# Editing a nanobody against LptC

An arginine on a strand of the target, neighboured by a glutamate and a phenylalanine, marks the site studied here. The target is LptC, the periplasmic protein of the lipopolysaccharide export ABC transporter, from Bacteroidota, and the binder is a 126-residue nanobody. All structures and outcomes here are computed predictions, not measurements.

Target sequence: MYKSLIMLSGALVLWCSCSNSVQQVIALSSANEQPDQIGDSVLLSYIDTAGLRVVMSARYMRVYAMHTTQPRTELDSGIHVIFYTLQGKPQAELFARKAIRYNSEKRSKATGQVVLRNQQGEQLETEVLSWDEQSGKLYTDAPVKITRQDEVLFGNGLTGNSDFSKYEMLNITGRVKLNL

Starting nanobody: QVQLVESGGGLVQAGGSLRLSCAASGRTFRILAMGWFRQAQGKEREFVATIIWGSGITYYTNSVKGRFTISRDDATNTVYLQMNSLKPEDTAIYYCAATTGLLGLLYTRREKYDYWGQGTQVTVSS

Predicted structure:
Amino acid sequence: MYKSLIMLSGALVLWCSCSNSVQQVIALSSANEQPDQIGDSVLLSYIDTAGLRVVMSARYMRVYAMHTTQPRTELDSGIHVIFYTLQGKPQAELFARKAIRYNSEKRSKATGQVVLRNQQGEQLETEVLSWDEQSGKLYTDAPVKITRQDEVLFGNGLTGNSDFSKYEMLNITGRVKLNL
Amino acid sequence: QVQLVESGGGLVQAGGSLRLSCAASGRTFRILAMGWFRQAQGKEREFVATIIWGSGITYYTNSVKGRFTISRDDATNTVYLQMNSLKPEDTAIYYCAATTGLLGLLYTRREKYDYWGQGTQVTVSS
Repeated sequence: MYKSLIMLSGALVLWCSCSNSVQQVIALSSANEQPDQIGDSVLLSYIDTAGLRVVMSARYMRVYAMHTTQPRTELDSGIHVIFYTLQGKPQAELFARKAIRYNSEKRSKATGQVVLRNQQGEQLETEVLSWDEQSGKLYTDAPVKITRQDEVLFGNGLTGNSDFSKYEMLNITGRVKLNL
Repeated sequence: QVQLVESGGGLVQAGGSLRLSCAASGRTFRILAMGWFRQAQGKEREFVATIIWGSGITYYTNSVKGRFTISRDDATNTVYLQMNSLKPEDTAIYYCAATTGLLGLLYTRREKYDYWGQGTQVTVSS
């Protein structure tokens, strides 16, 4: 189920409109964590610190807020994230199998065949990619593949800004030139 | 410039199967997603399925879920649509489509796809 949210300029504002469909399972057990909320077909929107409106959709959501040492939101079964300017222009988008947001740390991680493409058509492929909401940085220590206009770069590790317009590979291991 | 060529259409009885193929050539490294649309006589072209090239994540229109499977072969830059349990209402011209730009939430919209094949006819007899 998809919901549209209102974005606000100049600040990180998280709007979560996960209406209906939430199955809440409450179980009392000594050490086991149980989700406080479950969502089906969710759409989330917020503004990150780089001033981009972020829209995220996923099939399943589990929210762990109470009775946990690590409050978090888990998303799975296909994640699609789009980064827009405040004027509504798409700047980047990400696809992955799963994502998790660690609420206290304000940090997110996408996992499973992660694909991130920017407006310039450069593409990052990796198995795990993290995003720090406070610094506005993307990062991974995993192997990465970057496809550019005229080359493919392989390496271990990457850092970059939130819309993937600037980035640095930490350890370049290969480069292949492309025929244009 | 990306060029798309479909194949695999034809006539099949209801309940049967067909596999459509779409081979991409040209600047294929720019492709973010490839998919299929179909157009029945007298109707608008409608979304069927798409696959995200690097991630393998797939999207389907509701009427084909469980019956159609989209897949890709990276080595040949080819996308397949395996169509099982075909029904007469699946009769249409099937078009391969690709986008080299950002796809966005409106991936079911024709205007999100920059490149198109010429189409292949699928006819399902009752």

Residues are numbered sequentially along each chain, without an antibody numbering scheme. Each candidate is made from the best design so far, the incumbent, and compared with it.

## 1. I57V and T100Y

Say we put I57V and T100Y into the binder: gain, loss, or no real change in binding? A large predicted loss.

In the incumbent, Ile57 of CDR2 rests against the target's Phe95 and Ala96, while Thr100 of CDR3 hydrogen-bonds through its backbone to the target's Arg117. The candidate has no reliable pose. Valine may reach too little, or tyrosine may crowd the loop.

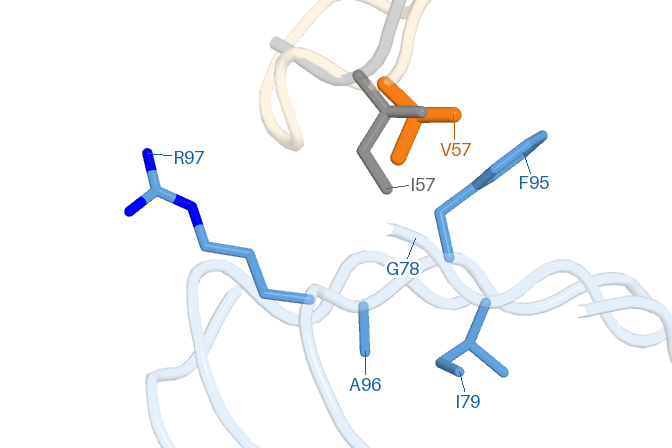
I57V near the target's Phe95 and Ala96, with the old side chain gray, the new one orange and target residues blue. Dashes in these pictures mark polar contacts in a single prediction; the text follows the consensus of the predictions, so the two can differ.

## 2. L102Y and L103V

Would you rate L102Y with L103V as positive, negative, or null for affinity? Strongly negative, the prediction says.

In CDR3, Leu102 lies against target residues Pro90 through Glu93 and Arg117, and the backbone of Leu103 bonds to Glu93. No convincing complex emerges after the edits. A broad ring or a beta-branched valine could each disturb this close fit.

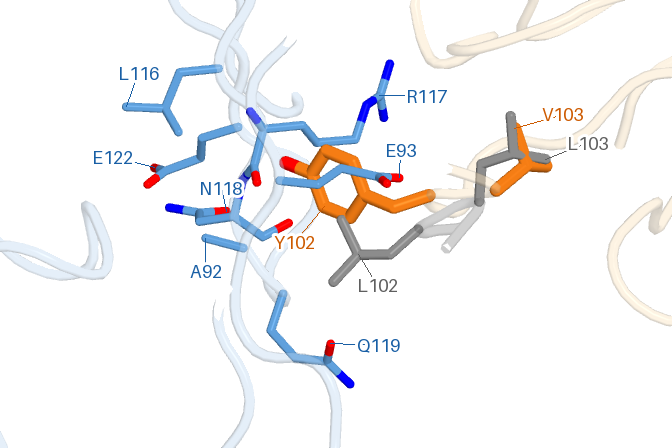
L102Y and L103V laid onto the incumbent's pose, near the target's Glu93 and Arg117.

## 3. S55E

Does S55E improve binding, or is it a liability? It is predicted to be a serious liability.

Ser55 of CDR2 nestles against the target's Gln113 and Val115. With glutamate, the binder cannot be placed with confidence. This edit stands alone, so the spot probably has trouble accommodating a longer, charged side chain.

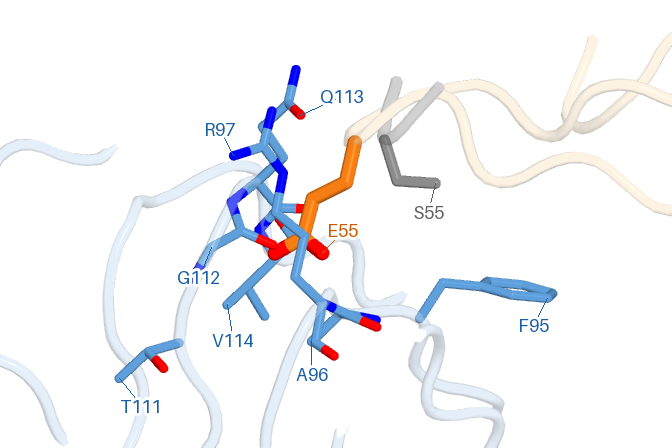
S55E laid onto the incumbent's pose, near the target's Arg97 and Gln113.

## 4. F29W and G54Y

Suppose we introduce F29W and G54Y: does binding rise, fall, or hold? It is predicted to rise.

In CDR1, Trp29 keeps phenylalanine's contacts with the target's Thr147, Leu178 and Leu180. It also hydrogen-bonds to the backbone of Gln149, which phenylalanine's ring cannot do, and the binder's Arg27 gains a bond to that backbone too. In CDR2, Tyr54 leans on the target's Glu125, which glycine only grazed. Either edit could be responsible, and both enter the new incumbent.

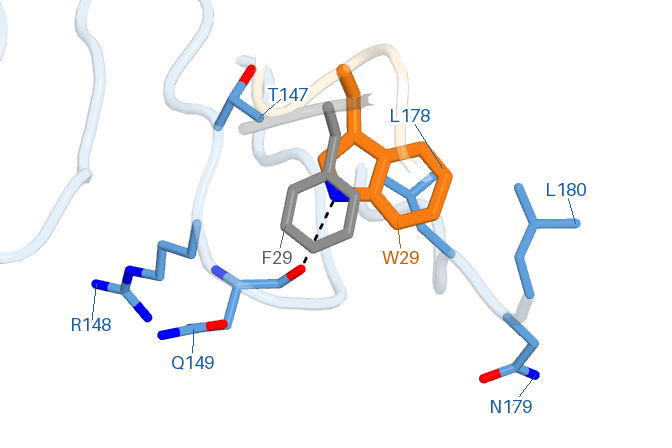
F29W beside the target's Thr147, Gln149, Leu178 and Leu180.

## 5. W29I and G101E

Is W29I with G101E positive, negative, or null for affinity? Negative, by the computation.

Of tryptophan's target partners, Ile29 keeps only Thr147, and the binder's Arg27 also loses a bond to Gln149. Glu101 in CDR3, like glycine before it, merely brushes the target's Glu93 and Arg117. The contacts point toward the missing ring, though glutamate may contribute.

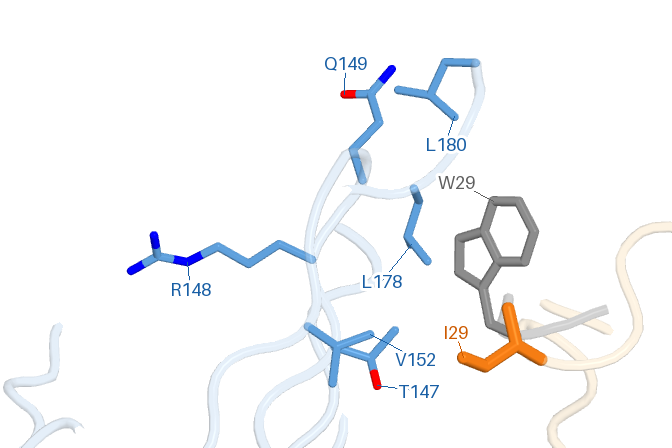
W29I beside the target's Thr147, Gln149 and Leu178.

## 6. R30T and G104W

Do R30T and G104W help binding, or hurt it? They are expected to hurt it badly.

Arg30 in CDR1 touches the target's Gln149 and bonds through its backbone to Arg117. The backbone of Gly104 in CDR3 bonds to the target's Glu93. The candidate finds no dependable pose. Tryptophan may not fit where glycine approaches so closely, but the shorter residue at 30 could also matter.

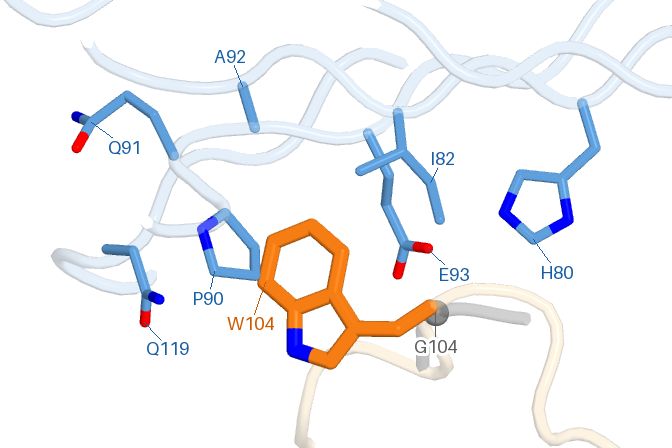
G104W near the target's Ile82, Pro90 and Glu93.

## 7. T100S and L102G

Say we make T100S and L102G: gain, loss, or no change? A large loss in modelled binding.

The binder's Thr100 supplies a backbone bond to the target's Arg117, and Leu102 now spans Pro90 through Glu93 and Arg117 through Gln119. After the edits, placement is uncertain. Removing leucine's whole side chain seems the likelier cause, although serine is not tested separately.

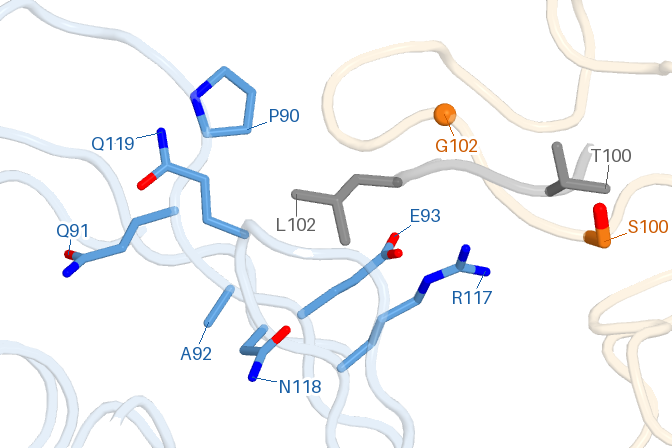
L102G and T100S near the target's Pro90, Glu93 and Arg117.

## 8. L102T and L105N

How do L102T and L105N rate for affinity? Strongly negative, as predicted here.

Besides Leu102's broad contact, CDR3 offers Leu105 to the target's hydrophobic Val55 and Ile82. No trustworthy pose survives the edits. Both replacements are more polar, so poorer nonpolar packing is a plausible explanation.

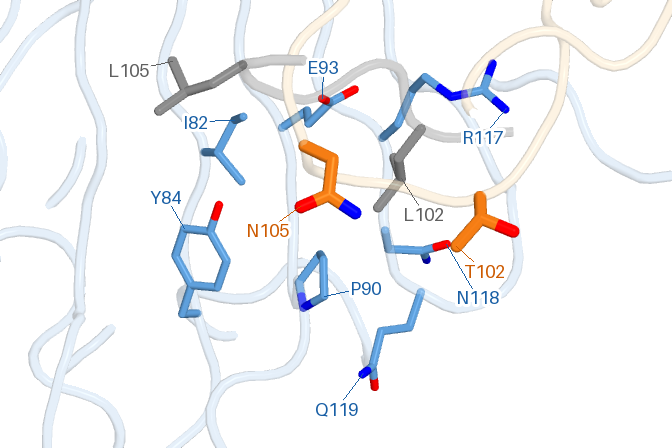
L102T and L105N near the target's Ile82, Pro90 and Arg117.

## 9. I57L and L106P

Do I57L and L106P improve binding, or are they a liability? They improve predicted binding.

The pose shifts. The binder's residue 57 leaves the target's Phe95 and Ala96 for its Ser57, Ala58, Arg59, Gly78 and Ile79. Position 106 in CDR3 makes no lasting contact before or after, though proline might stiffen the loop.

The binder's Trp29 and Ile52 gain the target's Gln123 and His80, respectively. However, Arg27 and Trp29 lose their bonds to Gln149, and Arg30 nears the like charge of the target's Arg117. These mixed changes do not clearly explain the gain. Both edits carry forward.

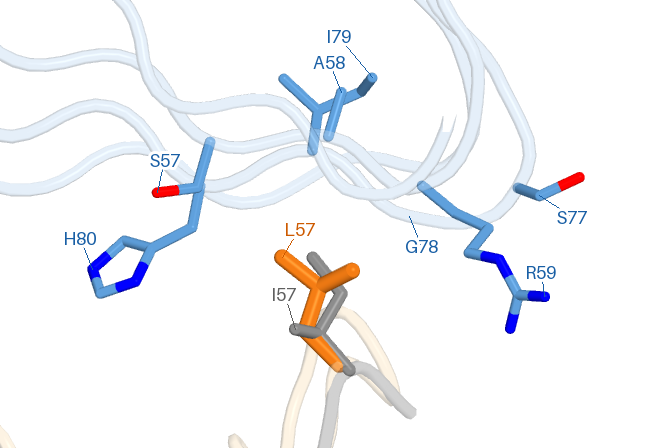
I57L near the target's Ser57, Arg59 and Ile79, with the old binder laid onto the new pose.

## 10. Y54F and L103M

Suppose we add Y54F and L103M: does binding rise, fall, or hold? It is computed to fall sharply.

In the shifted pose, the binder's Tyr54 sits against the target's Phe95 and Val115 and hydrogen-bonds to Gln123. Phenylalanine keeps the packing but lacks the hydroxyl for that bond. Met103 retains the backbone bond to the target's Glu93, while the binder's Trp29, Leu102 and Leu105 lose Gln123, Asn118 and Ile82, respectively. Neither edit can be singled out.

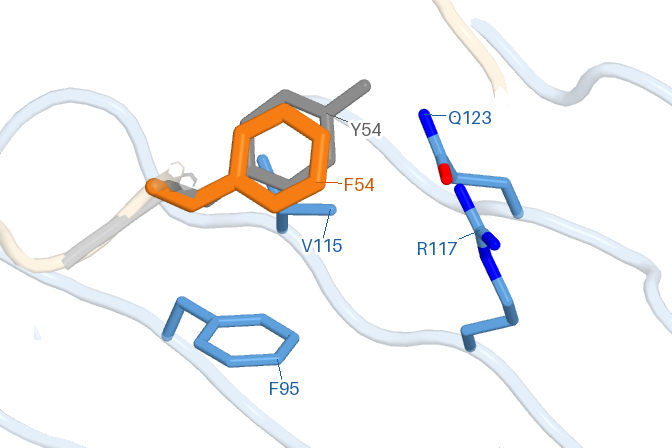
Y54F beside the target's Phe95, Val115 and Gln123.

## 11. Y54G

Is Y54G positive, negative, or null for affinity? Positive, the prediction says.

Restoring glycine gives up the ring's packing and its bond to the target's Gln123, and the pose shifts again. The binder's Trp29 regains Leu178 and the backbone of Gln149, the backbone of Ser55 bonds to the target's Arg97, and Arg30 no longer sits unfavorably close to Arg117.

The ring, despite its own contacts, may have held the binder in a poorer position. This candidate becomes the incumbent.

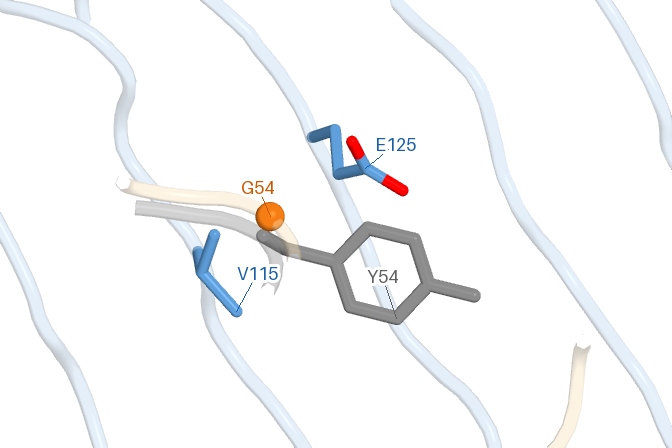
Y54G near the target's Val115 and Glu125, with the old binder laid onto the new pose.

## 12. I31H and L103I

Do I31H and L103I help binding, or hurt it? The expected harm is large.

Ile31 in CDR1 only skims the target's Arg117, and the binder's Leu103 bonds to Glu93 through its backbone. The candidate yields no credible pose. Isoleucine's branching might distort CDR3, but these contacts do not settle the cause.

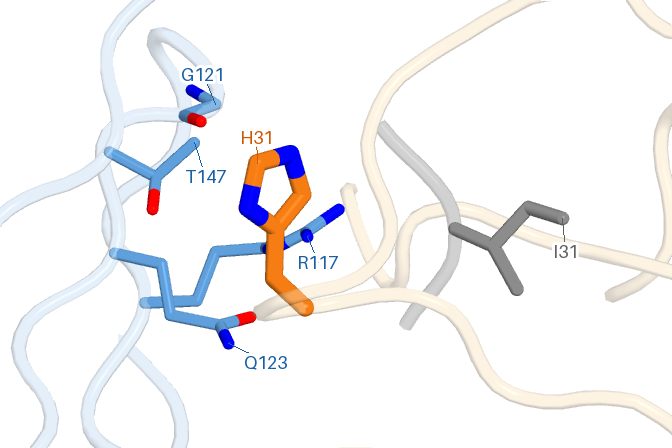
I31H laid onto the incumbent's pose, near the target's Arg117 and Gln123.

## 13. G101S and L105P

Say we build in G101S and L105P: gain, loss, or no change? A large predicted loss.

The backbone of the binder's Gly101 now bonds to the target's Arg117, and Leu105 covers His80 and Ile82. The edited binder has no assured placement. Both edits restrict backbone shape, and proline also removes leucine's reach, so either could upset CDR3.

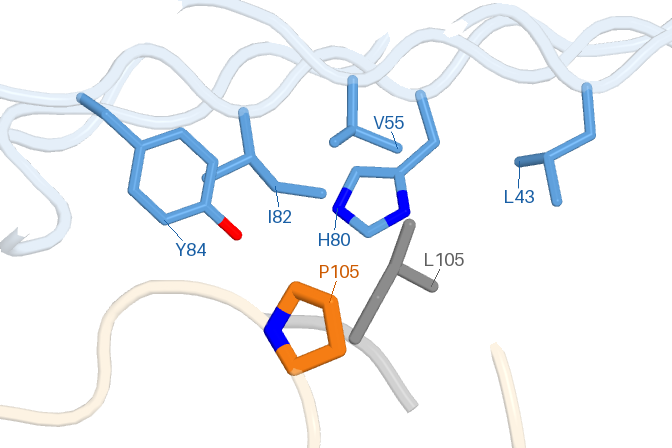
L105P near the target's Val55, His80 and Ile82.

## 14. L103R

How does L103R rate for affinity? Strongly negative in the model.

Arginine might seem a natural partner for the target's Glu93, but the binder's Leu103 engages that residue through its backbone, and with arginine the pose becomes unreliable. Valine, methionine and isoleucine here also accompanied large losses, though with other edits. Leucine's particular shape may support the loop.

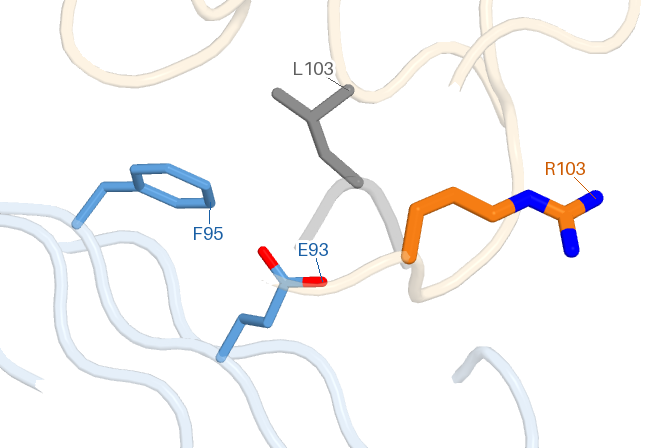
L103R beside the target's Glu93 and Phe95.

## 15. R30E and Y59F

Do R30E and Y59F improve binding, or are they a liability? A heavy liability, by prediction.

The pose moves, and Glu30 loses both arginine's backbone bond to the target's Arg117 and its packing and bond with Gln149. The binder's Gly101 also releases Arg117. In CDR2, Phe59 loses tyrosine's faint contact with the target's Ile79, His80 and Phe95. Offering Arg117 an opposite charge brings no evident benefit, although the edits are not separated.

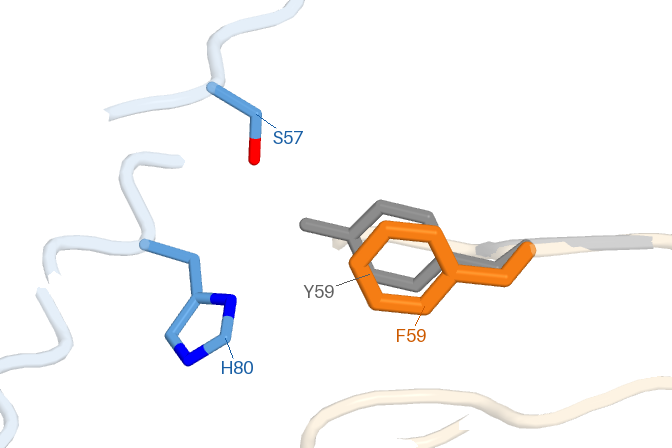
Y59F near the target's Ser57 and His80, with the old binder laid onto the new pose.

## 16. I52L

Suppose we make I52L: does binding rise, fall, or hold? It is predicted to fall steeply.

Ile52 in CDR2 presses against the target's Phe95. Leucine is the same size, yet leaves no well-defined pose. The position of the branch probably matters, either for meeting the ring or for supporting CDR2.

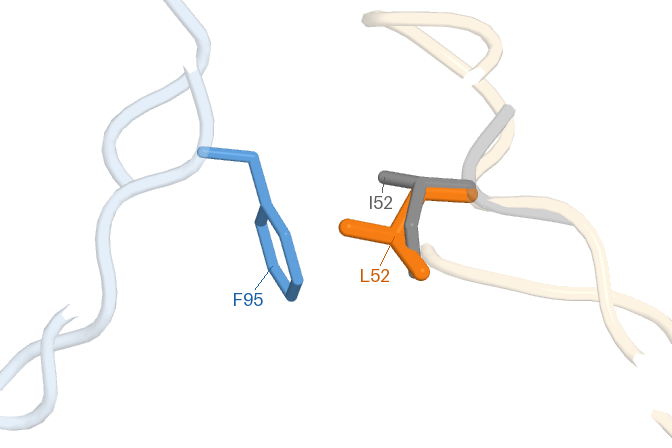
I52L laid onto the incumbent's pose, beside the target's Phe95.

## What this target wants

The best design is candidate 11, carrying F29W, I57L and L106P. Its interface is confidently modelled, and its predicted binding is far better than that of the starting design.

Final nanobody: QVQLVESGGGLVQAGGSLRLSCAASGRTWRILAMGWFRQAQGKEREFVATIIWGSGLTYYTNSVKGRFTISRDDATNTVYLQMNSLKPEDTAIYYCAATTGLLGLPYTRREKYDYWGQGTQVTVSS

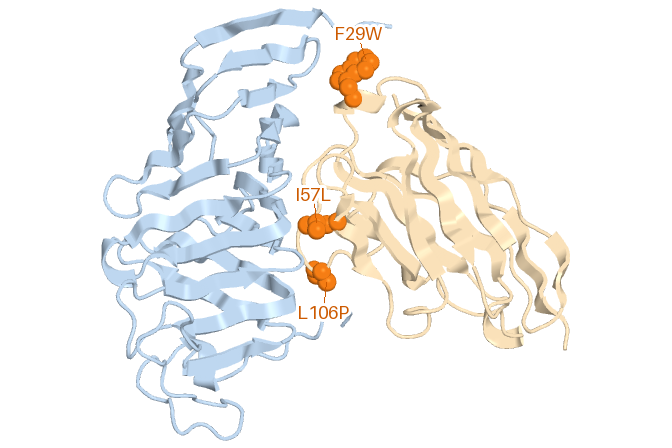
The final complex, with the target pale blue, the binder pale orange and side chains that differ from the start as orange spheres.

The predictions favor a CDR3 that presents its backbone to the target: Thr100 and Gly101 to Arg117, and Leu103 and Gly104 to Glu93. They favor leucine at 102, against the target's Pro90 and Arg117 through Gln119, and at 105, against His80 and Ile82. Every candidate altering positions 100 to 105 fares worse, though most carry paired edits.

In CDR1, they favor tryptophan at 29, which packs on the target's Thr147 and Leu178 and joins the binder's Arg27 and Arg30 in bonding to Gln149. Around the target's Phe95, they favor the binder's hydrophobic Leu32, Ile52 and Leu57, with small residues at 54 and 55. The benefit of Leu57 is never separated from that of Pro106.

The clearest things to avoid, each predicted from a single edit, are glutamate at 55, arginine at 103, leucine at 52 and, in the final background, tyrosine at 54.